Target, a TIGR02436 family protein from Prevotellaceae: MKELNDNVVVMKSMDFAVRCVRLAKYLRDTHHEYDLASQILCSGTSVGANVREALRGQSRADFRARMNISLREANESQYWLDLLSRVGLISEREYQSLFADCTELCKLLMAIVKSTAQNNVNGTPK

Starting antibody Fv: VH: QVQLVQSGAEVKKPGASVKVSCKAFGYTFTRYAIHWVRQAPGQGLEWVGWIDAKNGLTRYAQKFQGRVTMTRDTSISTAYMELSRLRSDDTAVYYCAREKIFVDSKLDSWGQGTMVTVSS VL: DIQMTQSPSSVSASVGDRVTIACQASQYIFDYLNWYQQRPGKAPQLLIYKASTLHSGVPSRFSGSGSGTDFTLTINSLQPEDFATYYCQQSSSYSLTFGGGTKLEIK

Predicted complex (target, then binder):
């Protein structure tokens, strides 16, 4: 597990998932908001799940495809956070705190996807 | 037991800088934001800014933008506020207070305050 | 910034009286309104959060109401320890803003 814990995108996607679990619990317990809680929980935890699956992929193309799915889940999470703030279910400070974590993940995932595409010319392993 | 302990009183000349510390005890520091609030003698409460202890994100009141820097050290559960280019109207008690992320946006624990006196 | 207008700026009352303090926001803040008590020489202490929820350990003679832009703190049956300054504070936006305070004096 040290290799997974030392990987920046693995570590940060796990931290983000934990915060989304806490946010979902807060929405359910405090606001009785179950539908939006489910949405942010699903997209927010799928970021890290797809990162983990990408690391188990057997080809560079498989890795990139999984990382791209992870990026789309991070983008969806940004939308749910923006909506939650606009309707007053979280404060603007709470929104910005978690949005900053998510934006950092988007930047990391985008760089990984771009880098993998550049390395996918001639002789790509499996 | 939750406690925020601030550094001691400071006397500064105009143009100098001051750095106030706020050490947290009895809770998970990275689950909270730290706010800084000041109070000039005989005056009300004025928000200076906040820092997210987990990710280091900061926001400052417009009046302090460019003069204040907030930092934290998660290894010692300590937040810092540095105010530069001090002037006499910066004389105030500076408080730190915590806000738990995703729990009702309240300042539920305050430090004891740090008196900063700016005199020529 | 969201302006918080607090009234009155001071009030003189006797032990046992009922006191109300008003707080108005310049913009809609949902229920992100907190109330603090500050005794002379002490740090502020949280009384009420989310407009109407009593903080742990706060006596039930304190109550809060309102939403949107208009909020009220009520103290039923004042006690000697209640003579202090009271602040409202909005917690909706990036910045926090405090009301100007209400000094509650004995007499």
């Amino acid at each position: 597990m040290k290799e997974l814990n030392d990987n920046v995108v693995v570590m940060k996607s796990m931290d983000f998932a934990v915060r989304c679990v806490r946010l979902a619990k807060y929405l359910r317990d405090t606001h009785h908001e179950y539908d939006l809680a489910s949405q942010i929980l699903c997209s927010g935890t799928s970021v890290g799940a797809n990162v983990r699956e990408a690391l188990r992929g057997q080809s560079r193309a498989d890795f990139r495809a999984r990382m791209n799915i992870s990026l789309r889940e991070a983008n969806e999470s940004q939308y749910w956070l923006d909506l939650l703030s606009r309707v007053g279910l979280i404060s603007e400070r709470e929104y910005q705190s978690l949005f900053a974590d998510c934006t950092e993940l988007c930047k990391l995932l985008m760089a990984i996807v771009k880098s993998t595409a550049q390395n996918n010319v001639n002789g790509t392993p499996k | 037991q939750v406690q925020l302990v601030q550094s001691g009183a400071e006397v500064k000349k105009p143009g100098a800088s001051v750095k106030v510390s706020c050490k947290a005890f009895g809770y998970t520091f990275t689950r909270y934001a730290i706010h800084w609030v000041r109070q000039a003698p005989g005056q009300g409460l004025e928000w200076v800014g906040w820092i997210d202890a987990k990710n280091g994100l900061t926001r400052y009141a417009q009046k302090f933008q460019g003069r204040v820097t907030m930092t934290r050290d998660t290894s010692i559960s300590t937040a810092y506020m540095e105010l530069s280019r001090l002037r006499s109207d910066d004389t105030a008690v500076y408080y730190c207070a915590r806000e738990k992320i995703f729990v009702d946006s309240k300042l539920d624990s305050w430090g004891q305050g740090t008196m900063v006196t700016v005199s020529s | 910034d969201i302006q918080m207008t607090q009234s009155p700026s001071s009030v003189s009352a006797s032990v046992g009286d009922r006191v109300t303090i008003a707080c108005q926001a310049s913009q809609y803040i949902f229920d992100y309104l907190n109330w603090y008590q500050q005794r002379p020489g002490k740090a502020p202490q949280l009384l009420i959060y989310k407009a109407s929820t009593l903080h742990s350990g706060v006596p039930s003679r304190f109550s809060g109401s309102g939403s949107g832009t208009d909020f009220t703190l009520t103290i039923n049956s004042l006690q000697p320890e209640d003579f202090a300054t009271y602040y409202c504070q909005q917690s909706s936006s990036y910045s926090l803003t405090f009301g100007g305070g209400t000094k509650l004096e004995i007499k």

The site was mostly helical. One part included Asp15, Arg19, Arg22, Leu23 and Tyr26; the other ran from Val87 through the Gly88–Ser91 loop into a helix bearing Glu92, Arg93, Glu94, Gln96, Ser97 and Asp101. Target residues have no prefix, while H: and L: mark the antibody's heavy and light chains, each numbered sequentially.

All structures and binding effects described here were computed, not measured. Each variant was built on and compared with the reference, the best design up to that point.

## H:D104N

Incorporating H:D104N was predicted to reduce affinity. H:Asp104, in CDR-H3, had only grazed Tyr26, Thr30 and Glu94, and the variant could not be placed confidently on the target. The swap removed a charge with little change in shape, but such faint contacts did not explain the loss.

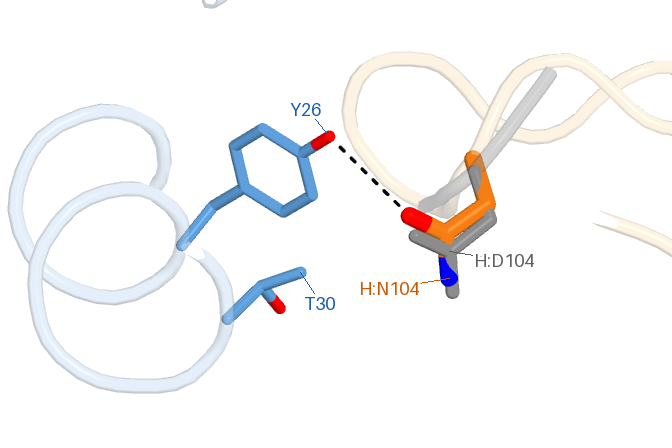
H:D104N near Tyr26 and Thr30, with the old side chain in gray, the new one in orange and target residues in blue. Dashes in these pictures mark polar contacts in a single prediction; the text goes by what most predictions agree on, which may be fewer bonds.

## L:Y32P

Set against the reference, the L:Y32P variant was modelled as a far weaker binder. L:Tyr32, in CDR-L1, had lain against Gly88 and Ser91 and hydrogen-bonded to their backbone. No reliable binding geometry emerged with proline, which lacks the aromatic ring and hydroxyl and may also have distorted the CDR.

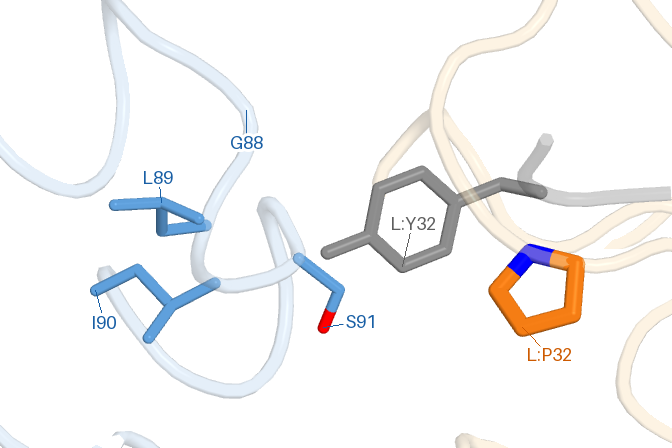
L:Y32P beside the target's Gly88, Leu89, Ile90 and Ser91.

## L:S91Y

If L:S91Y was made, binding was expected to be much poorer. L:Ser91, in CDR-L3, had hydrogen-bonded to Arg93 through both backbone and side chain. The variant's placement was uncertain, but tyrosine was plausibly too bulky to preserve that close arrangement.

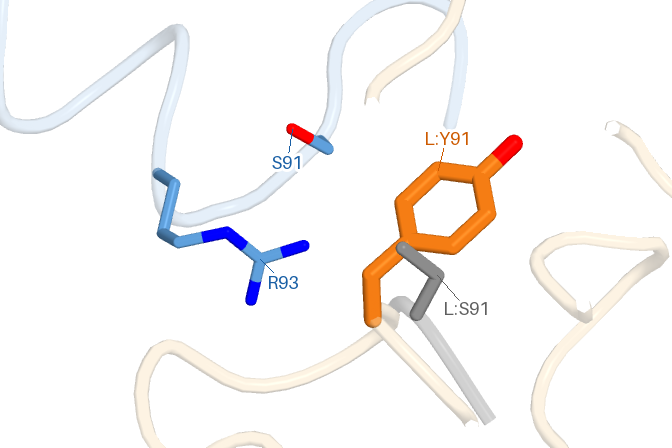
L:S91Y with the target's Ser91 and Arg93.

## L:F30Q

Introduced into this binder, L:F30Q was a large predicted setback. L:Phe30, in CDR-L1, had covered Val87 and Gly88. Glutamine gave no dependable model of the complex; a flexible, polar side chain probably made a poor substitute for a broad ring on this nonpolar patch.

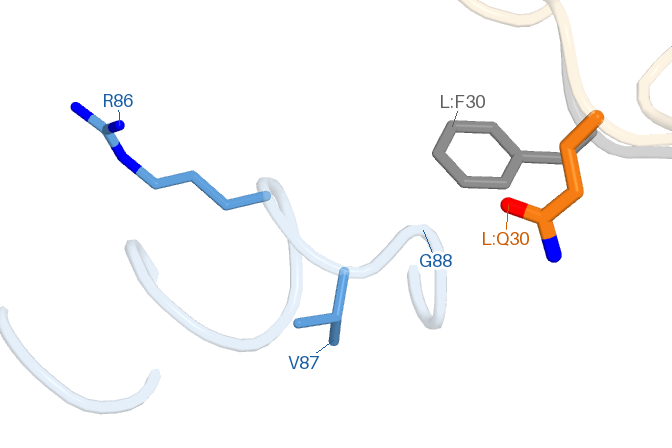
L:F30Q next to Arg86, Val87 and Gly88.

## H:I101L

Incorporating H:I101L left predicted affinity about the same. In CDR-H3, H:Ile101 had brushed Arg19, Glu94 and Ser97, whereas leucine settled against Glu94. Elsewhere, L:Lys50 gained hydrogen bonds to Tyr26 and His31, while H:Asp52 lost its salt bridge to Arg19. These changes may have cancelled out, and the starting design remained the reference.

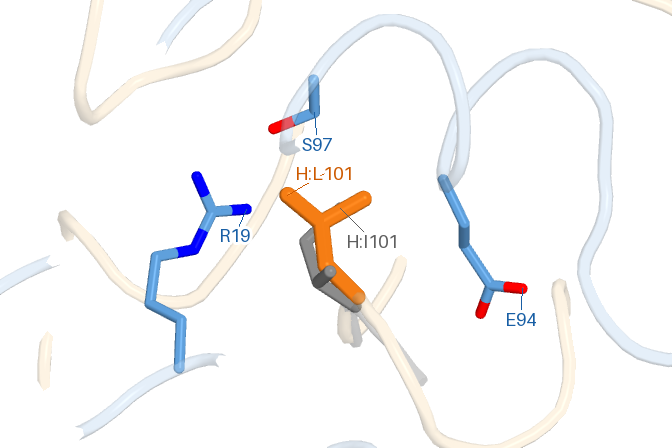
H:I101L among Arg19, Glu94 and Ser97.

## L:S93R

Compared with the reference, the L:S93R variant was computed to bind far more weakly. L:Ser93, in CDR-L3, had hydrogen-bonded to the target's Arg93 through its backbone. The variant had no well-defined bound position. A long, positive side chain might have disturbed the loop or repelled that arginine.

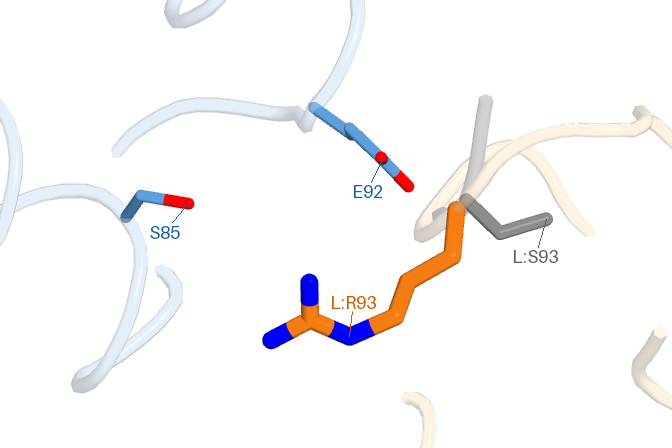
L:S93R with the target's Ser85 and Glu92.

## H:K54H

With H:K54H made, binding was predicted to be better. H:Lys54, in CDR-H2, had formed a salt bridge with Asp15. Histidine instead hydrogen-bonded to both Asp15 and Asp101 and rested against Arg19. L:Lys50 also gained a hydrogen bond to Tyr26, while the H:Asp52 salt bridge to Arg19 disappeared. A compact polar ring linking both parts of the site apparently outweighed the lost charge pairs. This variant became the reference.

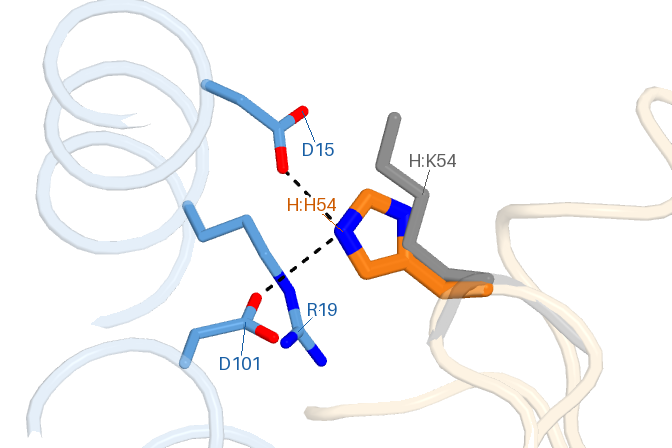
H:K54H among Asp15, Arg19 and Asp101.

## H:H35D

In the new reference, H:H35D was a severe setback for modelled binding. H:His35, in CDR-H1, had pressed against Arg93. Aspartate might seem a natural partner for arginine, yet no trustworthy complex resulted. Burying another acid where H:Glu99 already paired with Arg93 may have cost more than it returned.

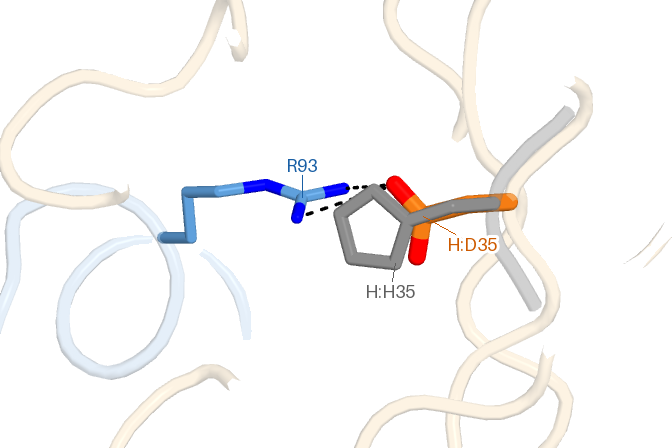
H:H35D beside Arg93.

## H:L57E

Incorporating H:L57E was predicted to reduce affinity sharply. H:Leu57, in CDR-H2, had leaned on Gln96. Glutamate's contacts could not be assigned with confidence, but replacing a nonpolar surface with a charge that prefers water probably undermined that packing.

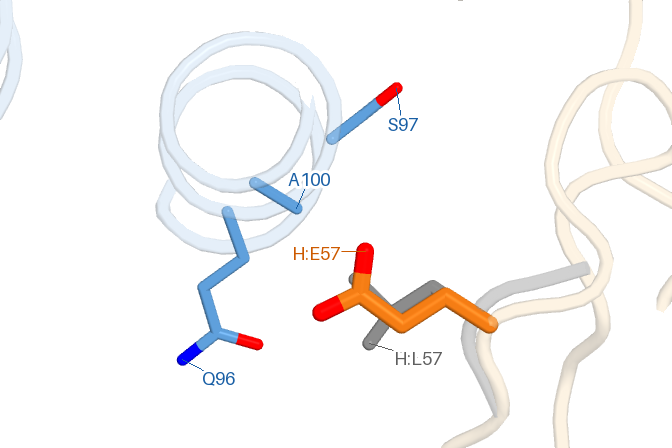
H:L57E, overlaid on the earlier design's pose, near Gln96, Ser97 and Ala100.

## H:N55S

Against the reference, the H:N55S variant was a weaker predicted binder. H:Asn55, in CDR-H2, had hydrogen-bonded to Asp101 and the backbone of Ser97. Serine kept no lasting target contact, and the bond from L:Lys50 to Tyr26 also vanished. Although still polar, serine was probably too short to reach the amide's partners.

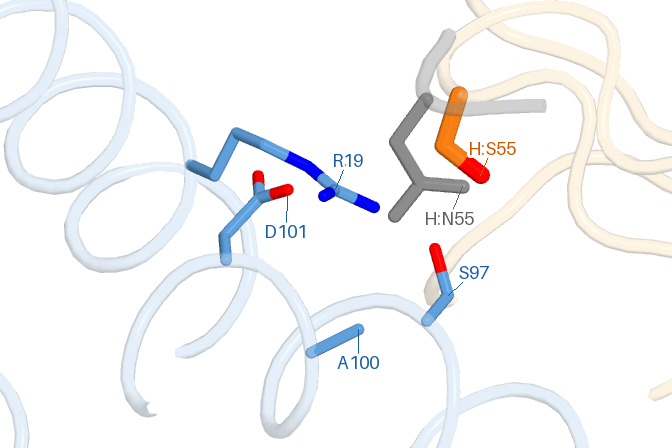
H:N55S with Arg19, Ser97, Ala100 and Asp101.

## H:W50Q

If H:W50Q was made, binding was expected to be far poorer. H:Trp50, in CDR-H2, had packed against Arg93, and the variant found no convincing fit. Tryptophan offers arginine a wide, electron-rich face, which glutamine presumably could not replace.

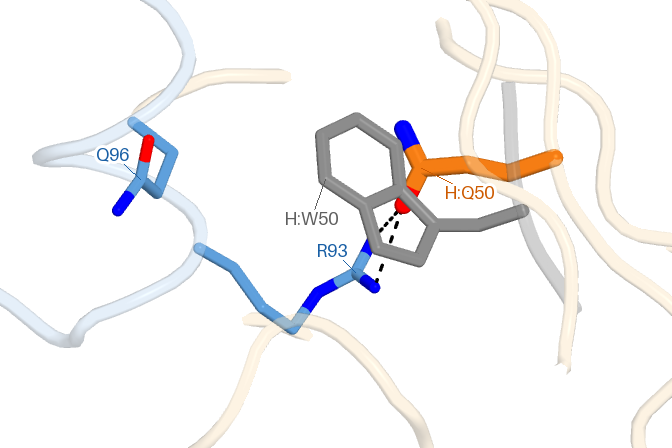
H:W50Q near Arg93 and Gln96.

## L:F30L

Introduced into the reference, L:F30L was a major computed setback. Leucine kept this CDR-L1 position nonpolar, but the packing of L:Phe30 over Val87 and Gly88 gave way to an uncertain complex. Since glutamine had also fared badly, the ring's size or flatness seemed to matter beyond hydrophobicity alone.

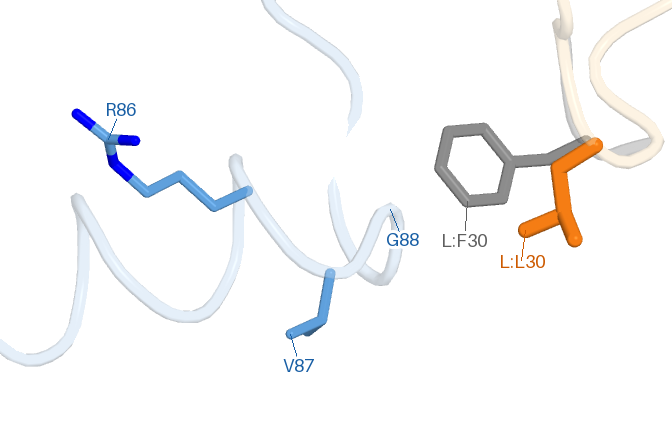
L:F30L alongside Arg86, Val87 and Gly88.

## L:Y94S

Incorporating L:Y94S was predicted to boost affinity. In the reference, L:Tyr94 of CDR-L3 had packed against Glu92 and hydrogen-bonded to it through the backbone. Serine did the same, so the contacts did not explain the gain, although a smaller side chain may have let the loop sit more comfortably. The swap joined H:K54H in the reference.

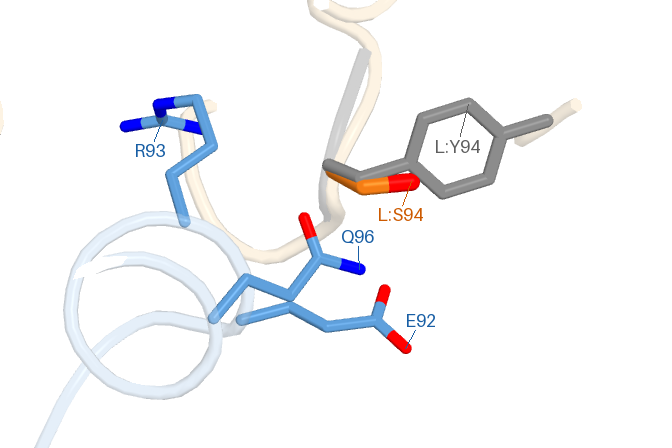
L:Y94S near Glu92, Arg93 and Gln96.

## H:A33F

Set against that reference, the H:A33F variant was modelled as a far stronger binder. H:Ala33, in CDR-H1, had made no persistent contact, whereas phenylalanine reached Arg93, Glu94 and Ser97, probably filling unused space against the helix. L:Ser94 gained a hydrogen bond to Gln96, while those from H:His54 to Asp101 and from H:Ser105 to the target's Ser91 were lost. The added packing appeared to more than compensate, and the swap was kept.

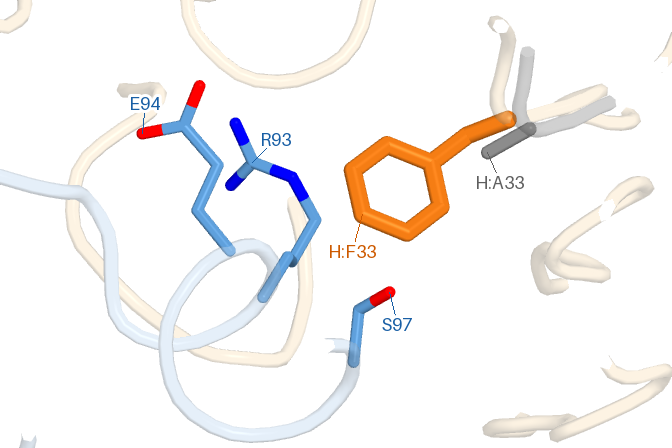
H:A33F with Arg93, Glu94 and Ser97.

## L:L96E

With L:L96E made, binding was expected to be comparable. L:Leu96, in CDR-L3, had rested against Arg93. Glutamate formed a salt bridge with it instead, but the side chain of L:Ser91 lost its hydrogen bond to the same arginine. That loss, along with the cost of stripping water from a charge, may have offset the new pair. Leucine was retained.

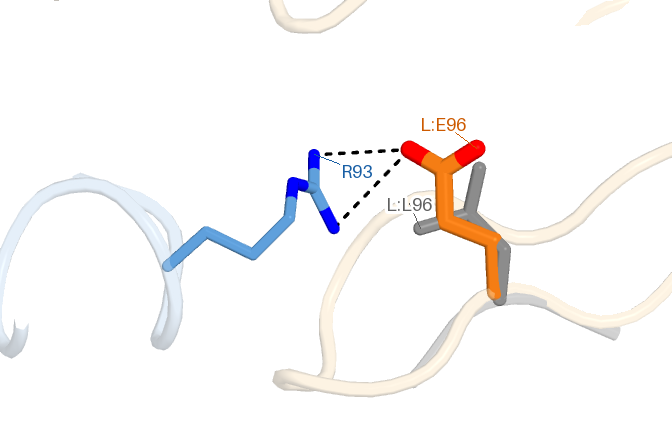
L:L96E beside Arg93.

## The resulting design

The best design combined H:K54H/L:Y94S/H:A33F and was predicted to bind far better than the start, with a confidently modelled interface.

Its sequence: VH: QVQLVQSGAEVKKPGASVKVSCKAFGYTFTRYFIHWVRQAPGQGLEWVGWIDAHNGLTRYAQKFQGRVTMTRDTSISTAYMELSRLRSDDTAVYYCAREKIFVDSKLDSWGQGTMVTVSS VL: DIQMTQSPSSVSASVGDRVTIACQASQYIFDYLNWYQQRPGKAPQLLIYKASTLHSGVPSRFSGSGSGTDFTLTINSLQPEDFATYYCQQSSSSSLTFGGGTKLEIK

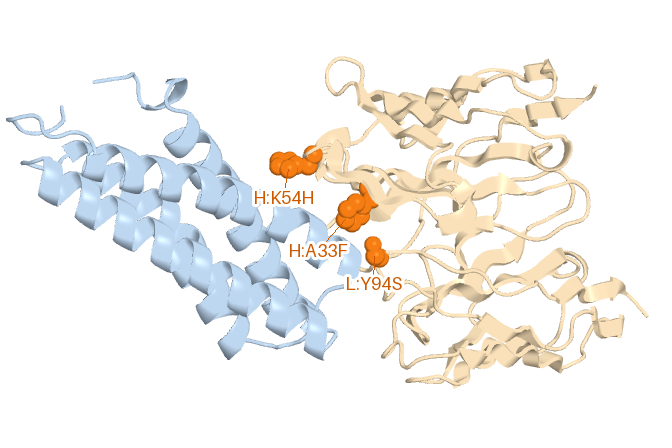
The whole final complex, with the target in pale blue, the binder in pale orange and the side chains changed from the start as orange spheres.

## What the predictions favored

The predictions favored enclosing Arg93 with aromatic and nonpolar side chains (H:Phe33, H:Trp50 and L:Leu96), while H:Glu99 supplied a salt bridge and L:Ser91 and the L:Ser93 backbone supplied hydrogen bonds. Rings also suited the surrounding surface: L:Phe30 covered Val87 and Gly88, L:Tyr32 held the target's loop, and H:Phe102, which was never varied, lay against Leu23, Tyr26, Glu94 and Leu98.

In CDR-H2, the preferred residues were H:His54 by Asp15 and Arg19, H:Asn55 with the reach to bond to Ser97 and Asp101, and nonpolar H:Leu57 against Gln96. In CDR-L3, where the backbone did much of the bonding, the small side chains of L:Ser91, L:Ser93 and L:Ser94 fared better than the bulky alternatives tried.

The models argued against removing the rings of H:Trp50, L:Phe30 or L:Tyr32, shortening H:Asn55, neutralizing H:Asp104, or replacing H:His35 or H:Leu57 with an acid. Around Arg93, added aromatic packing improved predicted binding, whereas added negative charge did not.